A Minibinder for a TlpA Family Protein Disulfide Reductase, One Variant at a Time

The target is a TlpA family protein disulfide reductase from Myroides, and the binder is a small helical protein of 91 residues.

Target sequence: MGDKLPEFKGFTPEDKELTLSSFLEGKKLVLVDVWASWCGPCRQENPNVVKTYEDYHKLGFDIIGYSLDKDKVAWVKAIAADKLTWAQVSNLQFWKDPIVADYGIQGIPANYLIDGNGVIVAMDLRGNELGEKIKELLVK

Starting design: MEKLKEFLKKKFPGVEESKIDDAVEEFAYARDKGMSRRIILDIFEAMLFSDKLDQVPEEEYDKEVVNKMFSEIDKILNDEEFLEELFEAIR

Backbone model:
């Protein structure tokens, strides 16, 4: 269904405010990647997300990471270790984060593939499914 | 939640008490909100991760260390007898 993903607001590691709507300006296809440094399955998927970013970023694919970390140091260390070079935000509120209720998140990893208008085109893509879906949407 | 705290202290005597206290508060919040079993396990995973991360020098924090940390955590998360005791203590 073509439902719009709800708005969020978070802060980068440099404490700069960023909203979903502001991130989407000029974007073609965006993955909202809800993760955390403490989440084992998230960390296992991260190399695949990095490869997908490398493969498709120049074709109009971008990513915004949304972390459910509570400890900023752990969050930043994981970004560096996993080479998550795209936009990253967190409110450092763990499971009390507004996104949990707003998106109905029942566990992480969780992700949402959206178009430039914020309309959901796929959810919870992992492994080969992630790159395959993005290729389908961006490449003939 | 006093029962849960004593359970965690007994099972994890090497984990800092402040980390156990933080986890207990998060479990209480999750229980009061009716959050899923998956979220409750994520809270526990986060406590274990925090403890292990404190023991890793920043310059040694690489993919192999991260994989080893989660391998050890996953053994605990897959221990069905422990999980029964954990959820009973949360009730």
């Amino acid at each position: 269904m073509g439902d719009k993903l709800p708005e969020f607001k978070g802060f980068t590691p440099e404490d700069k405010e960023l909203t979903l709507s502001s991130f989407l300006e000029g974007k073609k296809l965006v993955l909202v990647d809800v993760w955390a440094s403490w989440c084992g399955p998230c960390r296992q998927e991260n190399p695949n997300v990095v490869k997908t970013y490398e493969d498709y970023h120049k074709l109009g694919f971008d990513i915004i990471g949304y972390s459910l970390d509570k400890d900023k140091v752990a969050w930043v260390k994981a970004i560096a270790a996993d080479k998550l070079t795209w936009a990253q935000v967190s409110n450092l509120q763990f499971w009390k984060d507004p996104i949990v209720a707003d998106y109905g998140i029942q566990g992480i990893p969780a992700n949402y593939l959206i178009d430039g208008n914020g309309v959901i085109v796929a959810m919870d893509l992992r492994g080969n499914e992630l790159g395959e879906k993005i290729k389908e949407l961006l490449v003939k | 939640m006093e029962k849960l705290k004593e359970f965690l202290k007994k099972k994890f005597p090497g984990v800092e008490e402040s980390k156990i206290d933080d986890a207990v508060e998060e479990f209480a919040y999750a229980r009061d909100k009716g959050m899923s079993r998956r979220i409750i396990l994520d809270i526990f995973e986060a406590m274990l991760f925090s403890d292990k991360l404190d023991q890793v020098p920043e310059e040694e924090y690489d993919k192999e260390v991260v994989n080893k940390m989660f391998s050890e955590i996953d053994k605990i998360l897959n221990d069905e007898e422990f999980l029964e005791e954990l959820f009973e203590a949360i009730r």

The structures described here are computed models, and every binding outcome is a prediction drawn from those models, not a laboratory measurement.

The first variant carries a single mutation in helix 3 of the binder, Glu45Phe. Predicted affinity is essentially unchanged, so the starting design remains the running best. In that design, Glu45 lies against the target's Cys39 and its side chain hydrogen-bonds to the backbone of Gly40. These target residues belong to the Trp-Cys-Gly-Pro-Cys motif typical of thioredoxin-like proteins. Phe45 gives up both contacts and only grazes the target's Trp38. Elsewhere, the binder's Arg38 is no longer close to the like-charged Arg126 of the target. The loss of one polar contact and the easing of a repulsion may roughly cancel, though the contacts alone do not settle it.

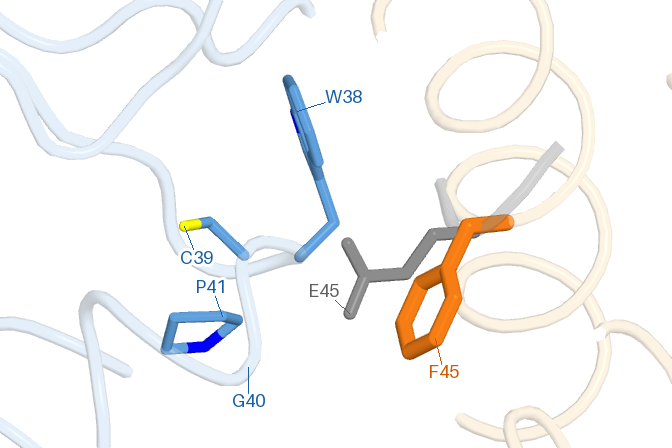
Glu45Phe in close-up, with the old side chain in gray, the new one in orange, and the target's Trp38, Cys39, Gly40 and Pro41 in blue. Each close-up shows one of several predicted models, with close polar atoms joined by dashes; the text counts only contacts that most of the models share.

The next variant combines Glu26Trp in helix 2 with Ile39Leu and Ala46Phe in helix 3. It is expected to be a weaker binder, and the starting design is kept. Glu26 forms a salt bridge with the target's Lys70 and lies against Phe94; Trp26 keeps Phe94 and adds Trp95 and Lys96, but the salt bridge is gone. Leu39 still touches Trp95 and gains a backbone-to-backbone hydrogen bond with Gln106. Phe46 holds Ala46's contacts with Trp38 and Phe94 and reaches Lys70 as well. Binder Asp22 picks up a salt bridge with Lys70, while Arg38 loses its hydrogen bond to the backbone of Ile108. The variant has more contact in several places and still scores lower, perhaps because bulky side chains are hard to fit into an interface that is already packed. The three mutations cannot be judged separately.

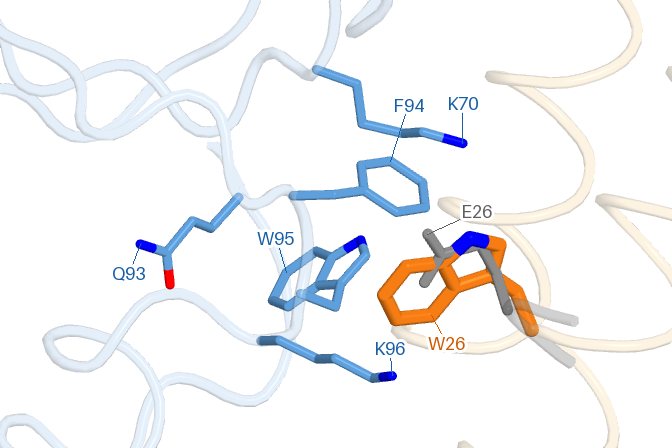
Glu26Trp in close-up, with the target's Lys70, Gln93, Phe94, Trp95 and Lys96.

Glu45Asp and Leu53Gln in helix 3 are now joined by Phe70Tyr in helix 4. Computed binding goes down sharply, and the running best does not change. Asp45, one carbon shorter than Glu, loses Cys39 and the Gly40 backbone and has only marginal contact with Trp38. Gln53 still rests on the target's Ala74 and also meets Lys77. Phe70 sits against Trp38, Cys39, Gly40 and Arg43 in the running best, whereas Tyr70 touches only Gly40 and Pro41. Binder Glu58 also leaves Lys77. One plausible reason is that the added polar groups of Gln53 and Tyr70 suit these greasy contacts poorly, but the variant does not show which mutation costs most.

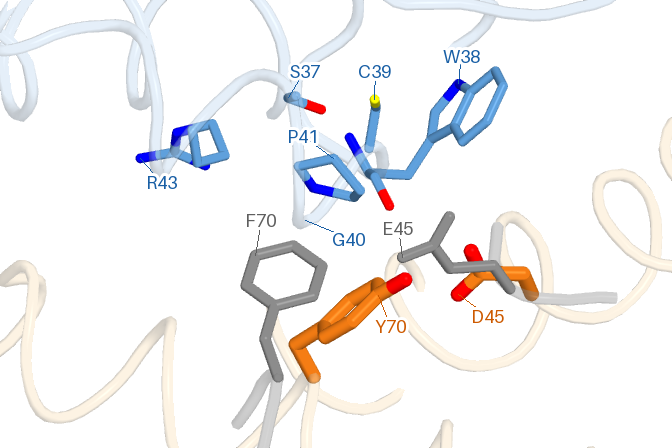
Phe70Tyr and Glu45Asp in close-up, with the target's Ser37, Trp38, Cys39, Gly40, Pro41 and Arg43.

Glu25Asp is a lone mutation in helix 2. Predicted affinity holds about level, and the starting design stays in place. Glu25 forms a salt bridge with the target's Lys96. Asp25 has the same charge on a shorter side chain and makes no lasting contact with the target. Losing the salt bridge at so little predicted cost suggests that it contributes little, as can happen when a charged pair must give up water to form.

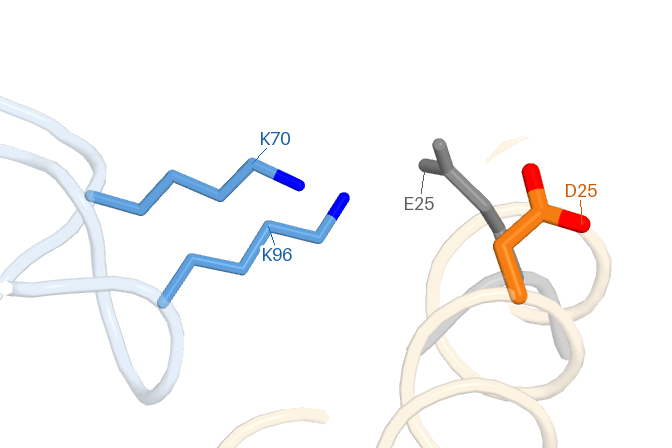
Glu25Asp in close-up, with the target's Lys70 and Lys96.

Another single mutation, Phe49Leu, falls in helix 3. The predicted loss is large, and the mutation is not carried forward. Phe49 lies against the target's Ser37 and Trp38, and Leu49 touches the same two residues. What changes is the quality of the contact: Leu is smaller and has no aromatic ring to set against Trp38. Nearby, Ser36 loses its hydrogen bond to the backbone of Gln106 and Glu45 loses Cys39, while Arg38 moves away from Arg126. Because the mutation stands alone, the predicted drop can be assigned to it, and the missing ring is a likely reason.

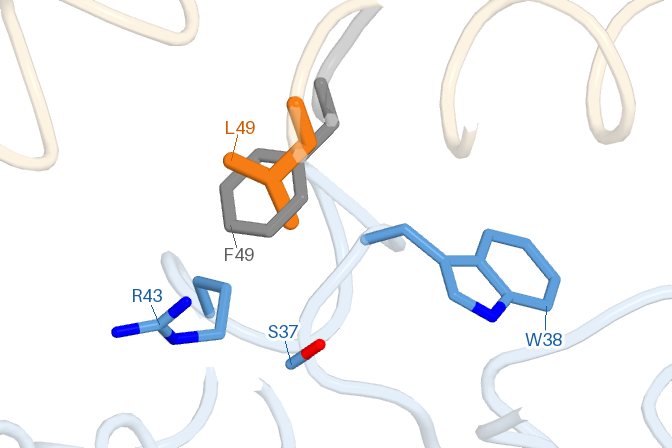
Phe49Leu in close-up, with the target's Ser37, Trp38 and Arg43.

Phe70Asn tests helix 4 by itself. This variant is expected to be a weaker binder, so Phe70 is retained. Asn70 hydrogen-bonds to the Gly40 backbone and to the side chain of Gln44, and it still lies against Gly40, but the contacts with Trp38, Cys39 and Arg43 disappear. Phe49 reaches Gly40 and Arg43, and Arg38 reaches Gln106, while Asp42 loses Trp38 and Glu45 loses both its contacts. Two new hydrogen bonds do not make up for the change, which suggests that the broad nonpolar surface of Phe matters more here than polar pairing.

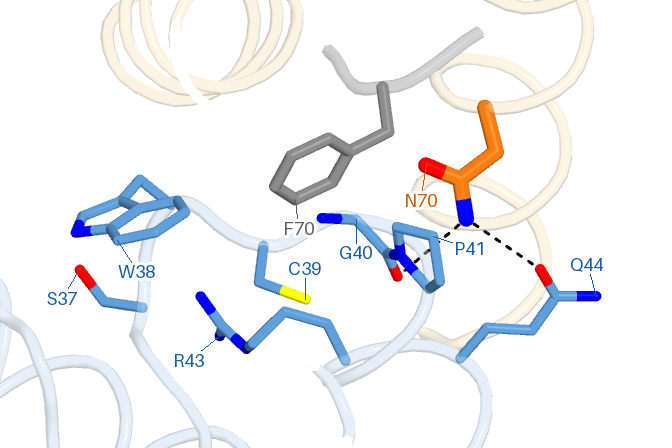
Phe70Asn in close-up, with the target's Ser37, Trp38, Cys39, Gly40, Pro41, Arg43 and Gln44.

The next variant brings together Glu26Arg in helix 2, Arg38Tyr in helix 3 and Val66Thr in helix 4. Computed binding falls a long way, and the running best is unchanged. In that design Glu26 pairs with Lys70 and touches Phe94, Arg38 lies against Gly107 and hydrogen-bonds to the Ile108 backbone, and Val66 rests on Arg43. The model does not place the variant on the target with any confidence, so its new contacts cannot be read. Arg26 would put a positive charge where Glu26 had met the positive Lys70, a reasonable suspect, but the three mutations are not separated.

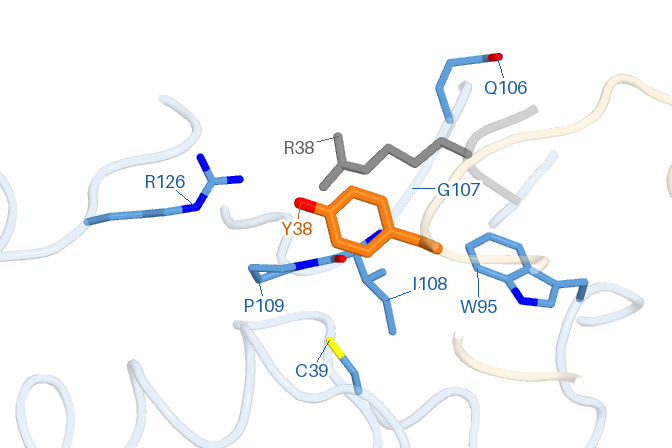
Arg38Tyr in close-up, with the variant laid onto the earlier design's pose and the target's Cys39, Trp95, Gln106, Gly107, Ile108, Pro109 and Arg126 shown.

Glu25Asp returns, this time with Glu26Ser beside it in helix 2 and Phe70Tyr in helix 4. Predicted affinity decreases, and the starting design still leads. Asp25 again makes no lasting contact. Ser26 keeps Phe94 but cannot form the salt bridge with Lys70, since it has no charge. Tyr70 meets Gly40, Pro41 and Gln44 in place of Trp38, Cys39 and Arg43, while Ser36 gains contact with Gln106. Asp25 was nearly neutral by itself, so the loss more likely comes from Ser26, Tyr70 or the two together.

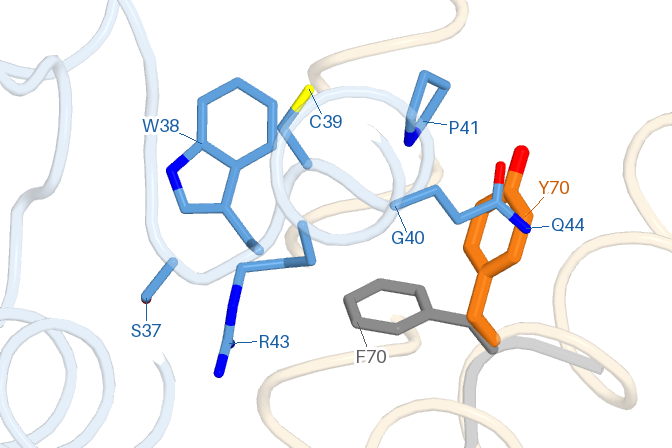
Phe70Tyr in close-up, with the target's Ser37, Trp38, Cys39, Gly40, Pro41, Arg43 and Gln44.

Glu26Ile in helix 2 is combined with Arg38Lys and Asp42Tyr in helix 3. The result is a predicted loss, and none of the three is kept. Ile26 touches Phe94 and Lys96 but gives up the Lys70 salt bridge. Lys38 only grazes Gln106 and Gly107, without Arg38's hydrogen bond to Ile108. Tyr42 keeps Asp42's contacts with Trp38 and Trp95, adds Gly107, and hydrogen-bonds to the Ile108 backbone itself. Ser36 and Glu45 lose their contacts with the Gln106 backbone and Cys39. The gains at position 42 do not rescue the set, possibly because two polar contacts were given up at positions 26 and 38.

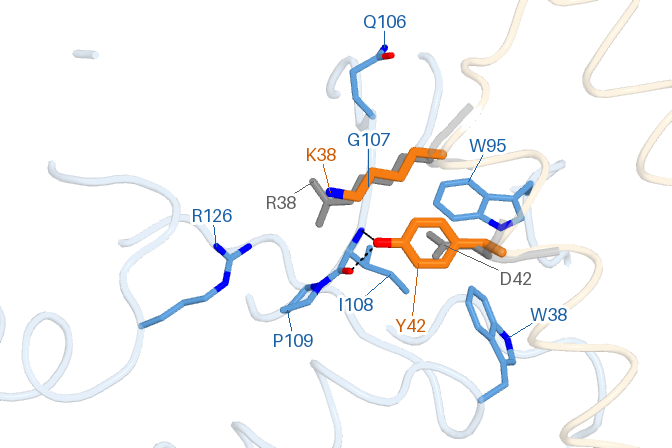
Asp42Tyr and Arg38Lys in close-up, with the target's Trp38, Trp95, Gln106, Gly107, Ile108, Pro109 and Arg126.

Lys68Glu reverses a charge in helix 4. Computed binding barely moves, and the running best stays as it was. Neither Lys68 nor Glu68 makes lasting contact with the target, which fits the flat result.

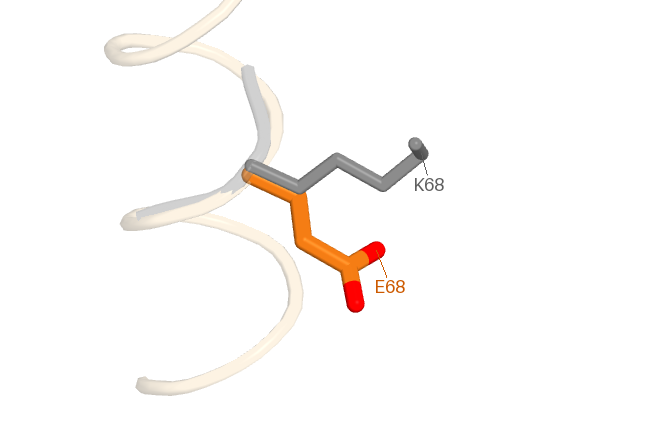
Lys68Glu in close-up, with no target residue near enough to be drawn.

Ser36Asn and Tyr61Val, both in loops, are paired with Phe70Arg in helix 4. This variant is expected to be a much weaker binder, and the starting design is kept. Asn36 only grazes Gln106, losing Ser36's hydrogen bond to its backbone. Tyr61 hydrogen-bonds to Arg43 and lies against Lys77 and Ala81; Val61 has no lasting contact. Arg70 keeps only Gly40 of Phe70's four neighbors. Glu26 gains contact with Lys96, while Glu45 loses Cys39 and Arg38 is no longer near Arg126. With three contact sites weakened at once, a large predicted loss is unsurprising, though its division among them is unknown.

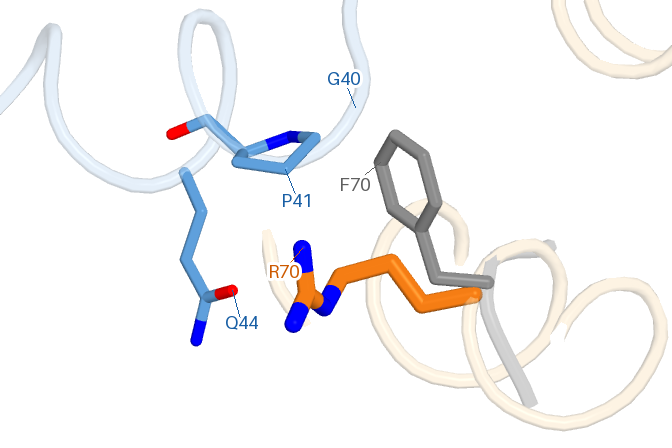
Phe70Arg in close-up, with the old binder laid onto the new pose and the target's Gly40, Pro41 and Gln44 shown.

Lys63Arg is a single, charge-preserving mutation in helix 4. Predicted affinity increases, and this variant becomes the running best. Lys63 makes no lasting contact. Arg63 forms a salt bridge with the target's Asp82, lies against Asp82 and Pro47, and hydrogen-bonds to the backbone of Arg43. It also sits near the like charge of Arg43, a possible cost that the other contacts appear to outweigh. Arg is longer than Lys and can make several hydrogen bonds at once, which probably helps it use this edge of the site.

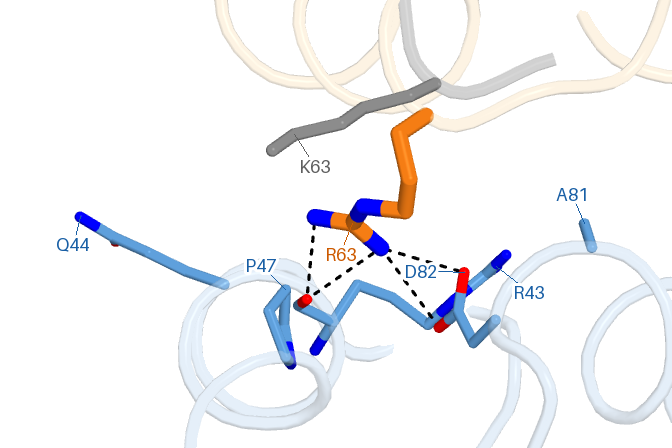
Lys63Arg in close-up, with the target's Arg43, Gln44, Pro47, Ala81 and Asp82.

On the Arg63 background, Phe49Leu and Leu53Phe in helix 3 are combined with Phe70Leu in helix 4. Computed binding drops steeply, and the Lys63Arg design stays in the lead. Leu49 now has no lasting contact with the target, and Phe53 loses Ala74 and only grazes Lys77. Leu70 touches Gly40, Pro41 and Gln44 but not Trp38, Cys39 or Arg43. Glu26 gains a salt bridge with Lys96, Asp42 a hydrogen bond to the Ile108 backbone, and Ile43 contact with Trp95, while Arg63 no longer lies against Asp82. Phe49Leu was costly alone, so it probably contributes; removing two aromatic rings near Trp38 may explain much of the loss.

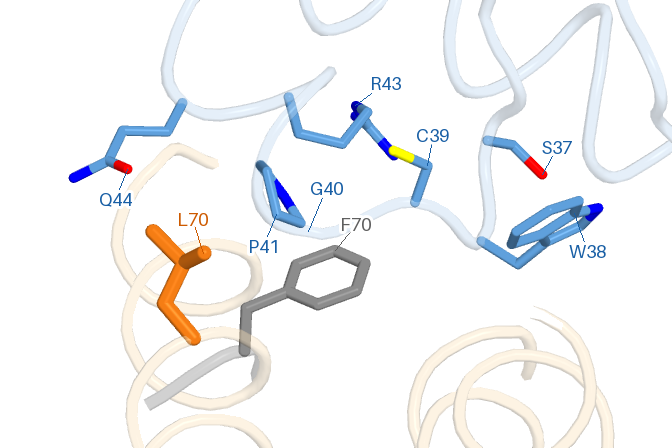
Phe70Leu in close-up, with the target's Ser37, Trp38, Cys39, Gly40, Pro41, Arg43 and Gln44.

Three helix 3 mutations come next: Arg38Lys, Glu45Val and Met47Tyr. The predicted loss is large again, and the running best is unchanged. Lys38 keeps the hydrogen bond to the Ile108 backbone but not the contact with Gly107. Val45 touches Trp38 and gives up Cys39 and the Gly40 backbone. Tyr47 lies against Lys70 and Phe94, where Met47 had no lasting contact. The listed losses look small beside the size of the drop, so the contacts do not fully explain it.

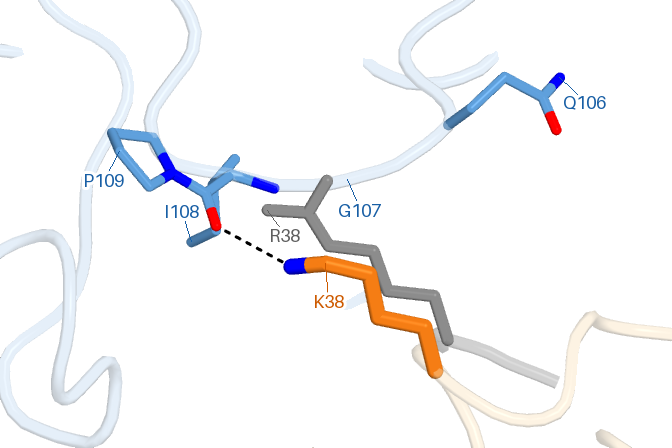
Arg38Lys in close-up, with the target's Gln106, Gly107, Ile108 and Pro109.

Lys33Arg in helix 2 is combined with Ile39Thr and Asp42Gln in helix 3. This variant is expected to be a stronger binder, and it becomes the new running best. Position 33 has no lasting contact before or after. Ile39 lies against Trp95 and Gln106; Thr39 keeps Trp95 and makes two hydrogen bonds with the Gln106 backbone, one from its own backbone and one from its side chain. Gln42 holds Asp42's contacts with Trp38 and Trp95, adds Gly107, and hydrogen-bonds to the Ile108 backbone. Ser36 gains contact with Gln106, while Met35 loses Trp95. Uncharged polar side chains probably suit the exposed backbone of this loop, but the gain belongs to the set, not to any one mutation.

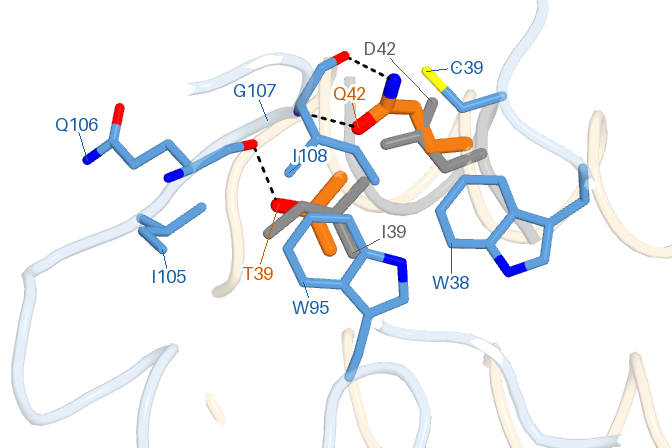
Asp42Gln and Ile39Thr in close-up, with the target's Trp38, Cys39, Trp95, Ile105, Gln106, Gly107 and Ile108.

Glu26Leu in helix 2, Met35Ala in the following loop and Leu53Gly in helix 3 are made on that background. Computed binding goes down markedly, and the three are set aside. Leu26 touches Phe94, Trp95 and Lys96 but loses the salt bridge with Lys70. Ala35 loses Met35's slight contact with Trp95, and Gly53 leaves Ala74 and only grazes Lys77. Ile43, Glu58 and Arg63 lose contact with Phe94, Lys77 and Asp82, and Arg38 again sits near Arg126. Gly has no side chain to fill Leu53's place and tends to loosen helices, which may explain part of the drop.

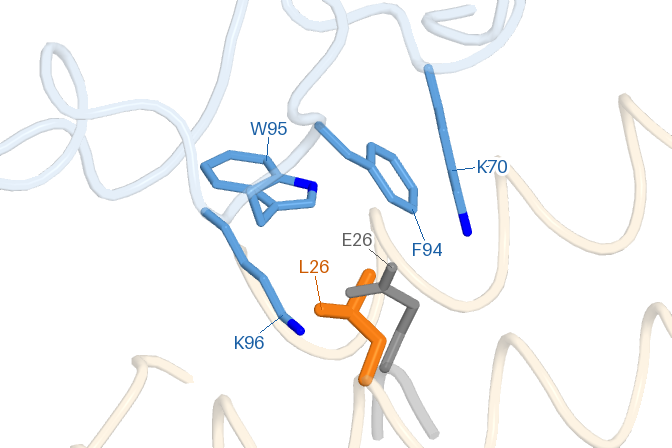
Glu26Leu in close-up, with the target's Lys70, Phe94, Trp95 and Lys96.

The overall best is therefore the design with Lys63Arg, Lys33Arg, Ile39Thr and Asp42Gln, and it is predicted to bind far more strongly than the starting design.

Final design: MEKLKEFLKKKFPGVEESKIDDAVEEFAYARDRGMSRRTILQIFEAMLFSDKLDQVPEEEYDREVVNKMFSEIDKILNDEEFLEELFEAIR

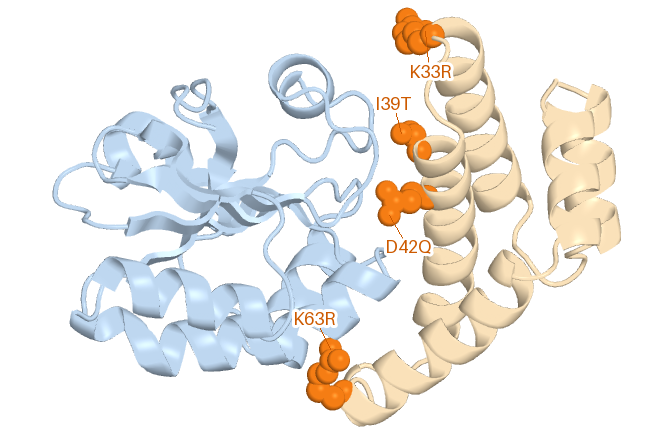
The whole final complex, with the target in pale blue, the binder in pale orange, and the side chains that differ from the starting design as orange spheres.

What the predictions favor for this target is an aromatic core with polar contacts around it. Phe49 and Phe70 press against the region around Trp38, and both positions appear to need Phe. Leu at 49 and Asn at 70 each lower predicted affinity alone, while Tyr, Arg and Leu at 70 appear only in sets that lose. Leu53, against Ala74, also seems worth keeping, though its replacements were never tested singly.

Around that core, position 63 favors Arg, which can reach Asp82 and the Arg43 backbone. Along the loop from Gln106 to Ile108, Thr39 and Gln42 do well together, with side chains that hydrogen-bond to the target's backbone. Arg38 contacts the same loop, and Glu26 pairs with Lys70. Every variant that replaces either one loses, but always alongside other mutations, so keeping them is a cautious choice, not a proven need.

The predictions advise against trading the aromatic rings for smaller or polar groups, and against counting contacts as if all were equal: several losing variants gained some. Positions 25, 45 and 68 look more forgiving, since Glu25Asp, Glu45Phe and Lys68Glu each change little alone.